Nanobody design review: binding to EthD

The starting design is a nanobody (VHH) that sits against a mostly helical patch of the bacterial ethyl tert-butyl ether degradation protein EthD. All structures and binding effects described here are computed predictions, not experimental findings.

Target sequence: MPTLVVSYPVGNDTHFDAEYYVETHIPLVRTCWTPYGLSSAEVLLPQGDQPWHGAVLLRFESSEAIDAALNGIETPKVMGDLPKFTNIAPVIYRAF

Starting design: QWQLVESGGGLVQAGGSLRLSCTASGFSISDYILGWYRQTAGNEREWVAFISKDGDTKYADSVKGRFTISRDNAKNTVYLQMNSLKPEDTAVYYCAALRVSTGGYIFYWGQGTPVTVSS

Predicted starting complex, target first:
């Protein structure tokens, strides 16, 4: 199933509010991207010290659905929310 | 190396109009979603209008029917036409450019242009 992996790497002076991410940001992502064919969002939080503060697996109906979501008019709301929980520029990985 | 520069702000009486411009340098806006945000003192920045690279638009409810966002890719410029202005529209207005792709994203902000609407 086409998947967008969004990860937040550990680096110098990085911060990541996992509670906000799970309780606020991911629900916003679902609201914005479900109309574009987002079918599931699975949050990954680290056990102990590891390379990422967090990540999400966003499963879409198709690769075209990923393109439509990322280029779509709702995406500024998703990306504009990032400063609310992190100072990290996420890494965006596209799998199928 | 990149820059977004807003202009066109100022003082206007309620019911008046202003046209904001935001010109990009160091990148082409053609691949970007563009937007306008605004911020009043003591409050968080709120979105006003977005326009996709294909020309789809979205407006905040508070400005629907009064504001129009447009883009001119040849001039590397995004516009916000603001009509029927109200004192509640007083804010600093920021343009933004966003592109999300494999490997990351780019989210650029302008410096802001103040708009004051007097009663």
């Amino acid at each position: 199933m086409p998947t967008l992996v969004v990860s937040y790497p550990v680096g110098n002076d990085t911060h990541f509010d996992a509670e906000y991410y799970v309780e606020t940001h991911i629900p916003l992502v679902r609201t914005c991207w479900t109309p574009y064919g987002l079918s599931s969002a699975e949050v990954l939080l680290p056990q102990g010290d590891q390379p990422w503060h967090g990540a999400v697996l966003l499963r879409f109906e198709s690769s075209e659905a990923i393109d439509a979501a990322l280029n779509g008019i709702e995406t500024p709301k998703v990306m504009g929310d990032l400063p609310k929980f992190t100072n990290i520029a996420p890494v965006i990985y596209r799998a199928f | 190396q990149w820059q977004l520069v807003e202009s066109g702000g100022g003082l206007v009486q309620a019911g008046g109009s202003l046209r904001l411009s935001c010109t990009a340098s160091g990148f082409s806006i053609s691949d970007y979603i563009l937007g306008w945000y605004r911020q009043t003192a003591g409050n968080e920045r709120e979105w006003v209008a977005f326009i996709s690279k294909d020309g789809d638009t979205k407006y905040a409810d508070s400005v629907k029917g009064r504001f129009t966002i447009s883009r001119d890719n040849a001039k590397n410029t995004v516009y916000l036409q603001m009509n029927s202005l109200k004192p509640e529209d007083t804010a600093v207005y920021y343009c933004a450019a966003l592109r999300v792709s494999t490997g990351g994203y780019i989210f650029y902000w302008g410096q802001g242009t103040p708009v004051t609407v007097s009663s």

Numbering runs sequentially along each chain and follows no antibody scheme. Target residues are labelled as such, and all others belong to the binder.

I33 in CDR1 and F50, K53 and K58 in CDR2 cover the target stretch from N71 to K77. In CDR3, L98, V100, Y105 and F107 gather around target M79, while G103 forms a backbone hydrogen bond with target I92. Framework E44 makes a salt bridge with target K84. Each round edits the working design, meaning the best so far, and is judged against it.

1. D54K+K58E reverses two CDR2 charges. D54 has no stable contact, while K58 lies against target I73 and pairs with target E74, close to the like charge of target K77. In the predictions, the pair appears neutral, and it is not kept. K54 stays free, and E58 pairs with target K77 but now sits near target E74. Either charge at 58 probably meets both attraction and repulsion.

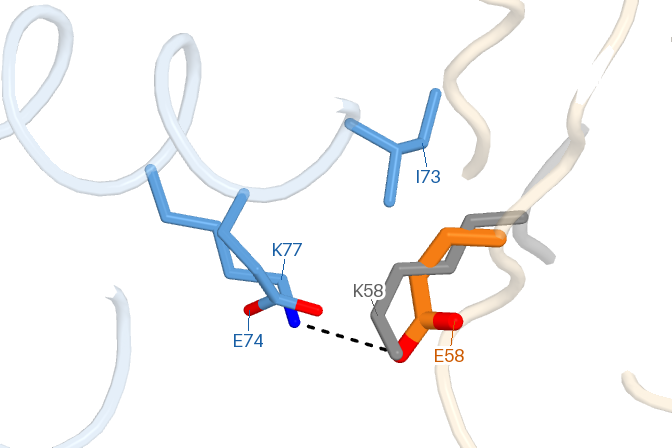
K58E beside target I73, E74 and K77, with the old side chain gray, the new one orange and target residues blue. These views use one predicted model apiece and draw its polar contacts as dashes; the text counts only contacts that most of the models share.

2. S101L changes a CDR3 serine that only grazes target I92. Should this edit be made, recognition of the target is expected to continue about unaltered, so S101 stays. The leucine finds no lasting partner, which suggests that its added hydrophobic surface goes unused.

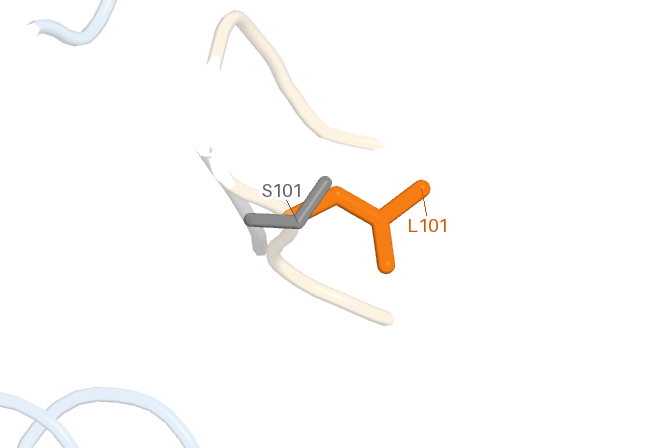
S101L, with no target residue near enough to be drawn.

3. S52N+K58L edits CDR2, where S52 brushes target N71 and I73 and K58 holds its salt bridge to target E74. The pair is predicted to render the binder more potent, and both edits enter the working design. N52 settles against target N71 and I73 and hydrogen-bonds to the backbone of the former. D54 also gains a hydrogen bond to target N71, and L58 stays against target I73 and E74 without a charge. The longer amide plausibly reaches backbone that serine cannot, though neither edit is tested alone.

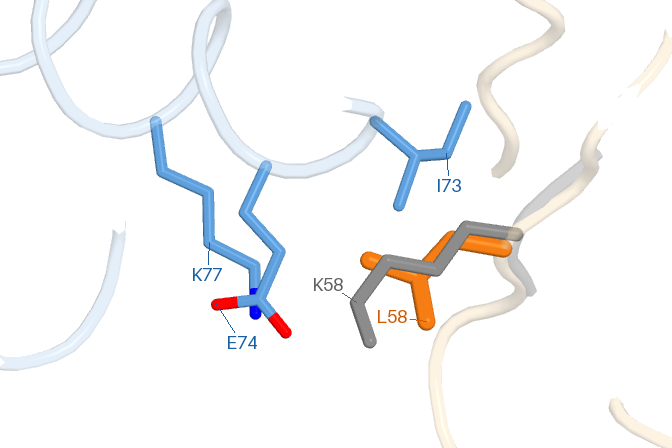
K58L with target I73, E74 and K77.

4. L58M+Y105L replaces the CDR2 leucine on target I73 and E74 and the CDR3 tyrosine on target M79, L82 and P90. For this variant, modelled association is strongly disfavored, and it is dropped. M58 extends to target K77, while L105 keeps target M79 but trades target L82 and P90 for target I92. The G103 backbone bond disappears, and N52 leaves target I73. Leucine may fit the tyrosine's site poorly, but methionine could share the blame.

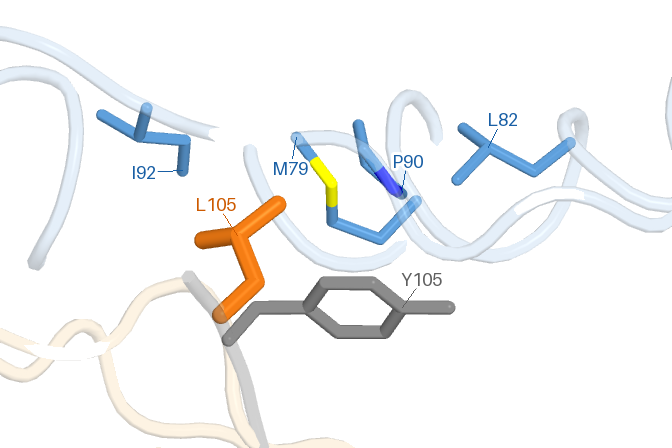
Y105L with target M79, L82, P90 and I92.

5. I33S+T57M alters the CDR1 isoleucine resting on target N71 and P76 and a CDR2 threonine at the edge of target I73. When these edits are introduced, predicted binding is greatly weakened, and neither is kept. S33 has no lasting contact and M57 remains peripheral. N52 and D54 lose their hydrogen bonds to target N71, and K53 also lets go of it. I33 probably both fills space and supports the neighboring CDR2 contacts.

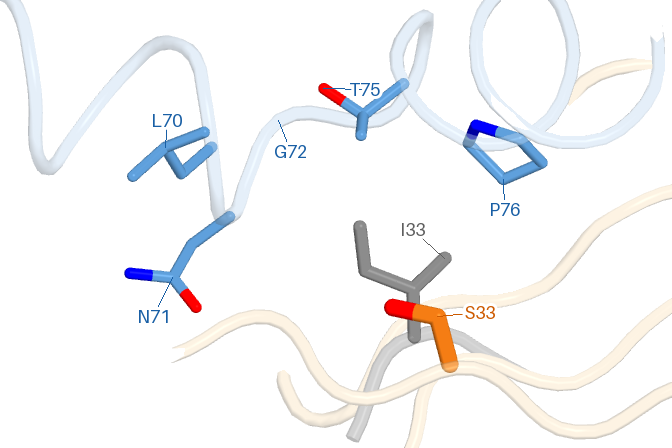
I33S with target L70, N71, G72, T75 and P76.

6. G55L+Y105P changes a CDR2 glycine with no stable contact and the tyrosine that covers target M79, L82 and P90. As modelled, the pair appears to boost binding, and both edits are carried forward. L55 stays clear of the target, P105 retains target M79 and P90, and D56 comes to rest on target I73, although the G103 backbone bond is lost. Proline may stiffen CDR3 in a useful shape, or replacing glycine may settle CDR2; the two effects cannot be separated.

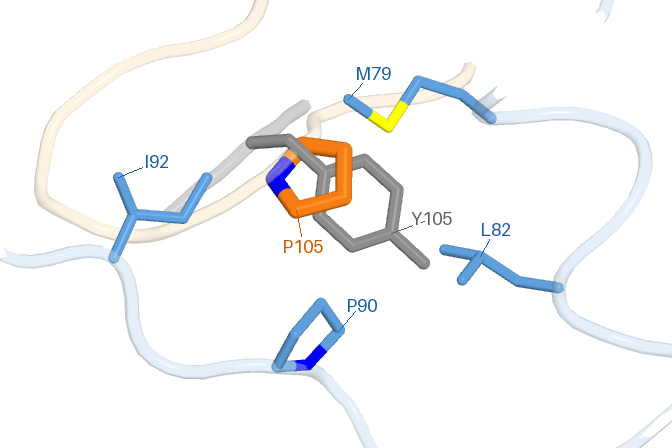
Y105P with target M79, L82, P90 and I92.

7. L58R+P105L replaces the leucine on target I73 and E74 and the proline on target M79 and P90. Should these edits be made, recognition is predicted to deteriorate sharply, so the working design stands. R58 forms a salt bridge with target E74, L105 meets target L70 and M79, and framework Y37 and E44 gain contacts. However, N52 and K53 both lose target N71. The new contacts apparently cannot make up for that loss or for the missing proline.

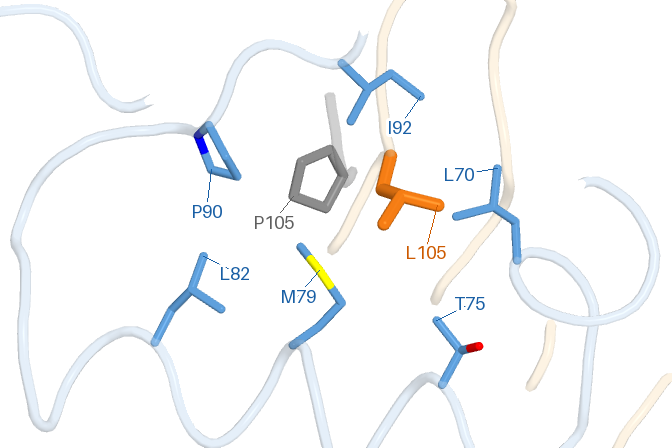
P105L among target L70, M79, L82 and P90.

8. I51R+P105G changes a CDR2 isoleucine that skims target I73 and, again, the proline on target M79 and P90. The pair is expected to render the binder far less potent and is set aside. R51 holds no contact, G105 only brushes target I92, and the binder shifts. Y37 and E44 gain contacts, while I33, W47 and F50 lose target P76, K77 and I73, respectively. Glycine may loosen CDR3, and arginine may disturb a position that usually faces the nanobody core.

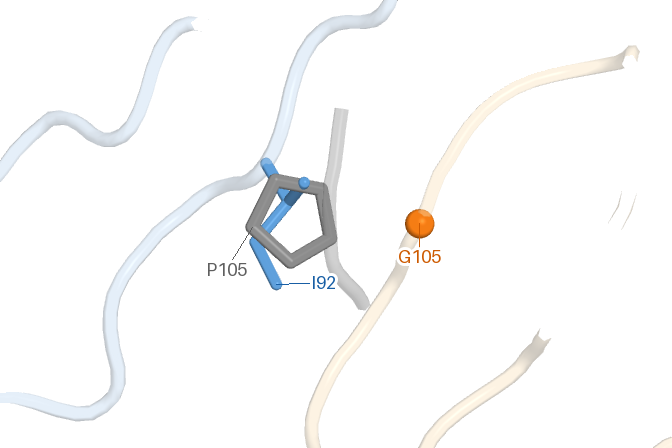
P105G near target I92, with the earlier binder superimposed on the variant's pose.

9. F50Y+T102V edits the CDR2 ring lying on target I73 and P76 and a CDR3 threonine that grazes target I92 and R94. Computed association is on par with the working design, which is retained. Y50 keeps the ring's contacts and adds target K77, V102 rests against target R94, and K53 gains a backbone hydrogen bond to target N71. Both edits roughly preserve side-chain shape, which may explain why they are tolerated.

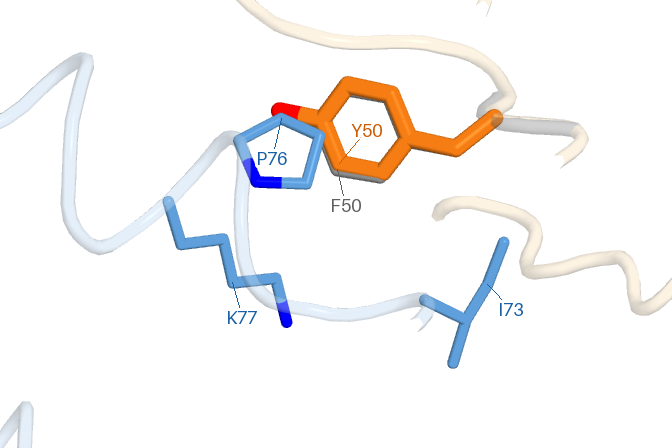
F50Y with target I73, P76 and K77.

10. I51Y+N52M changes adjacent CDR2 residues: I51 skims target I73, and N52 contacts it while bonding to the backbone of target N71. With these edits, predicted binding is severely weakened, and they are discarded. The variant cannot be placed reliably, so its contacts are unknown. Methionine lacks the amide's hydrogen-bonding groups and tyrosine may crowd the loop, but both explanations are conjecture.

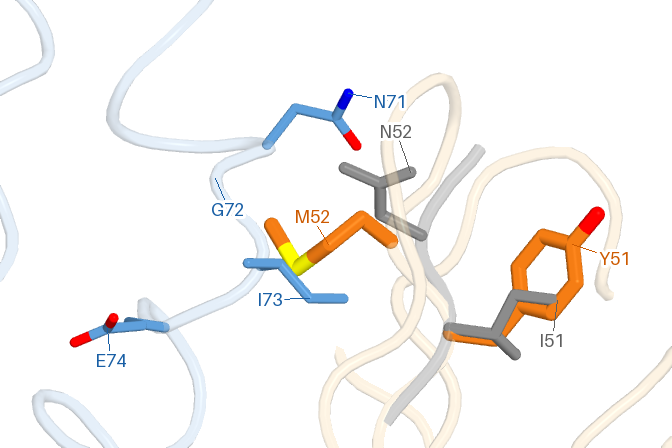
I51Y+N52M overlaid on the earlier design's pose, with target N71, G72, I73 and E74.

11. F107E replaces a CDR3 phenylalanine that leans on target M79. In the predictions, this edit appears to boost binding, and it joins the working design. E107 hardly reaches target M79, L98 loses target T75 and P105 loses target M79, while K53 gains a backbone hydrogen bond to target N71. The gain belongs to this edit alone, yet the contacts do not readily explain it. Removing the ring may let the binder seat better on its CDR2 side.

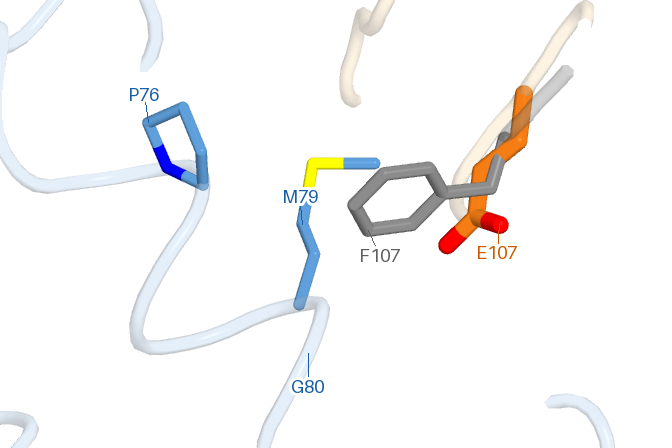
F107E with target P76, M79 and G80.

12. L58V+L98Y alters the CDR2 leucine on target I73 and E74 and the CDR3 leucine on target P76 and M79. Should both be changed, recognition is expected to deteriorate greatly, so the leucines stay. V58 no longer reaches target E74, Y98 keeps the same partners, and F50 and P105 gain contacts. Valine may be too short for its site, or tyrosine too bulky against the target helix.

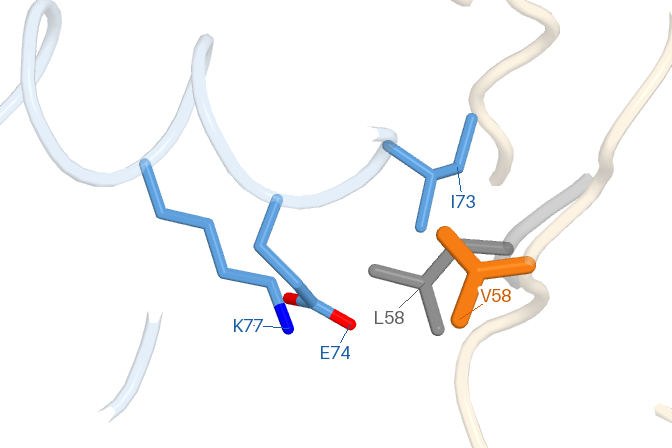
L58V with target I73, E74 and K77.

13. D56F replaces the CDR2 aspartate that rests on target I73. This edit is predicted to render the binder much less potent and is not kept. F56 makes only glancing contact with target I73. N52 no longer lies against target N71, K53 loses its backbone bond there, and L58 leaves target E74, although L98 and P105 regain contacts. Despite the hydrophobic neighbor, a small polar residue seems to suit 56, perhaps because it maintains the CDR2 turn.

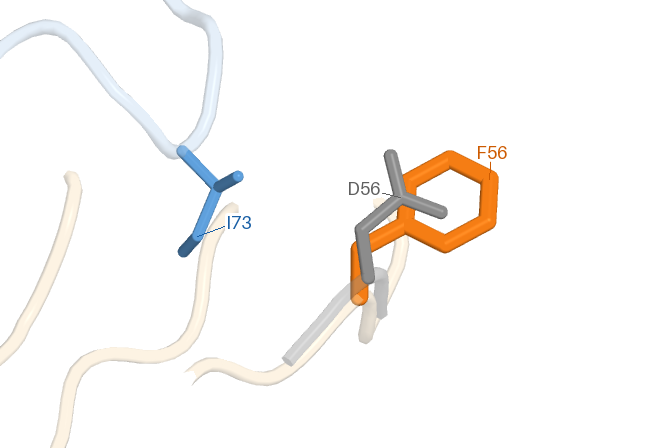
D56F beside target I73.

14. L58W+T102Y puts aromatic rings in place of the leucine on target I73 and E74 and the CDR3 threonine that brushes target I92. Modelled association is heavily disfavored relative to the working design, and the pair is dropped. No dependable pose emerges to explain the result. Tryptophan may overfill the space at 58, but the tyrosine could also be responsible.

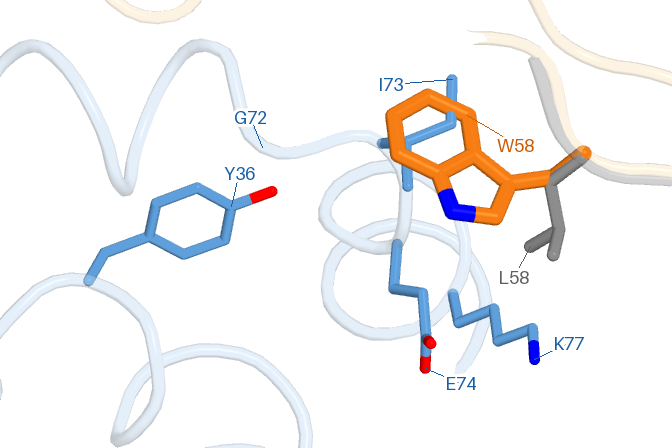
L58W overlaid on the earlier design's pose, with target Y36, G72, I73, E74 and K77.

15. I33Y+D54H changes the CDR1 isoleucine, now against target N71, T75 and P76, and the CDR2 aspartate that hydrogen-bonds to target N71. When the pair is introduced, predicted binding is greatly weakened, and the working design stands. Y33 bonds to the backbone of target L70, N71 and G72, but H54 has no stable contact. F50 leaves target I73, and N52 and K53 loosen their hold on target N71. The large ring may win its contacts at the expense of CDR2, compounding the loss of the D54 bond.

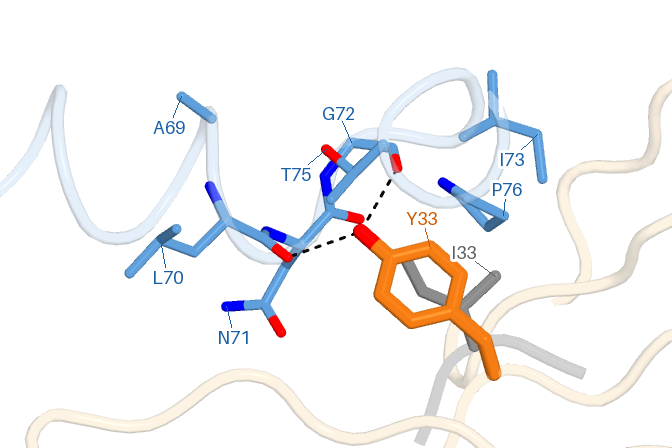
I33Y with target A69 through I73, T75 and P76.

16. F50M+R99I replaces the CDR2 ring on target I73 and P76 and a CDR3 arginine at the fringe of target M79. As computed, the pair appears to compromise binding severely, and it is discarded. The binder's placement is too uncertain for contacts to be read. Since tyrosine is tolerated at 50, a flat ring may matter there, although an effect of R99I cannot be excluded.

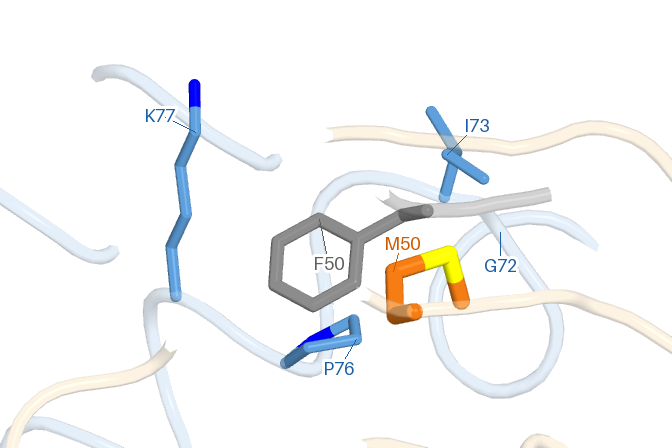
F50M with target G72, I73, P76 and K77.

17. T57V swaps a hydroxyl for a methyl on a CDR2 residue that only skims target I73. Should this edit be made, predicted recognition continues essentially unaltered, and T57 stays. V57 is just as peripheral, so the hydroxyl probably contributes little to the interface.

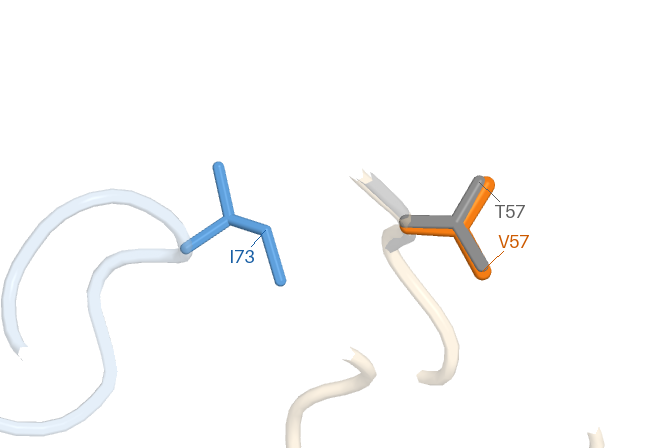
T57V beside target I73.

18. I33K+E107M changes the CDR1 isoleucine on target N71, T75 and P76 and the CDR3 glutamate that grazes target M79. The pair is expected to render the binder far less potent and is not kept. K33 bonds to the backbone of target L70 and N71, M107 lies on target M79 and G80, and framework Y37 and E44 gain contacts. Meanwhile, N52 and K53 lose contacts with target N71. As in round 15, a longer residue at 33 may displace CDR2, and giving up E107 may add to the cost.

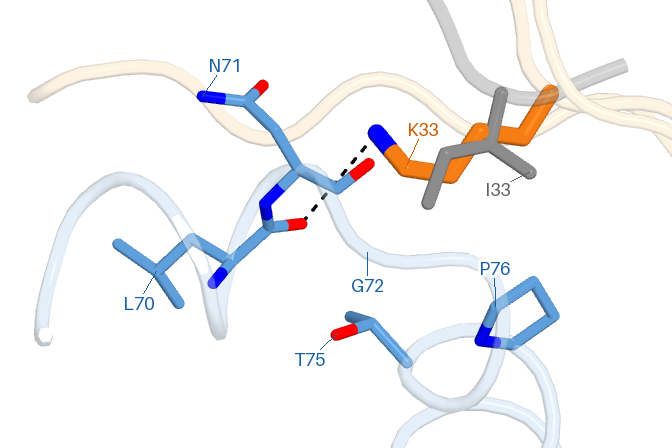
I33K with target L70, N71, G72, T75 and P76.

The best design overall comes from round 11 and carries S52N+G55L+K58L+Y105P+F107E. It is predicted to bind far better than the start, and its interface is modelled with confidence.

Final design: QWQLVESGGGLVQAGGSLRLSCTASGFSISDYILGWYRQTAGNEREWVAFINKDLDTLYADSVKGRFTISRDNAKNTVYLQMNSLKPEDTAVYYCAALRVSTGGPIEYWGQGTPVTVSS

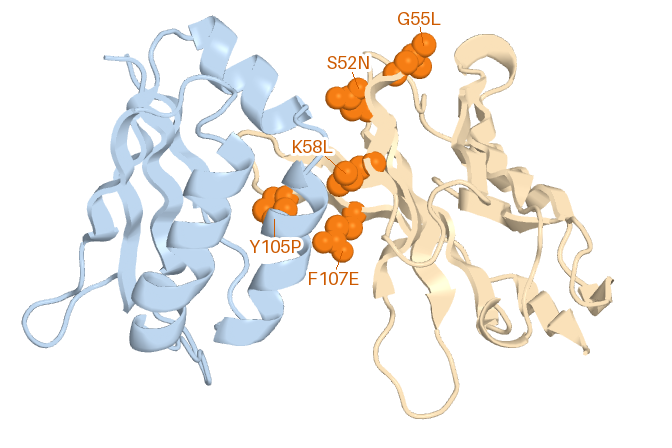
The final complex, with the target pale blue, the binder pale orange and side chains that differ from the start as orange spheres.

The predictions favor a binder that holds the target's N71 to P76 stretch closely. Target N71 is served by hydrogen bonds from an amide at 52, the backbone at 53 and an aspartate at 54. Around these, the favored side chains are isoleucine at 33, an aromatic ring at 50, aspartate at 56 and leucine at 58. In CDR3, aliphatic L98 and V100 cover target M79, proline at 105 meets target P90, and glutamate is preferred to phenylalanine at 107. Framework W47 lies against target K77, and E44 pairs with target K84. The edits at 101 and the valines at 57 and 102 make little predicted difference.

The predictions disfavor phenylalanine at 56. Less certainly, because the evidence comes from paired edits, they also disfavor serine, tyrosine or lysine at 33, large residues at 51, extra bulk at 58 or 98, and leucine or glycine at 105. Above all, they argue against adding contacts elsewhere at the cost of the CDR2 hold on target N71 and I73.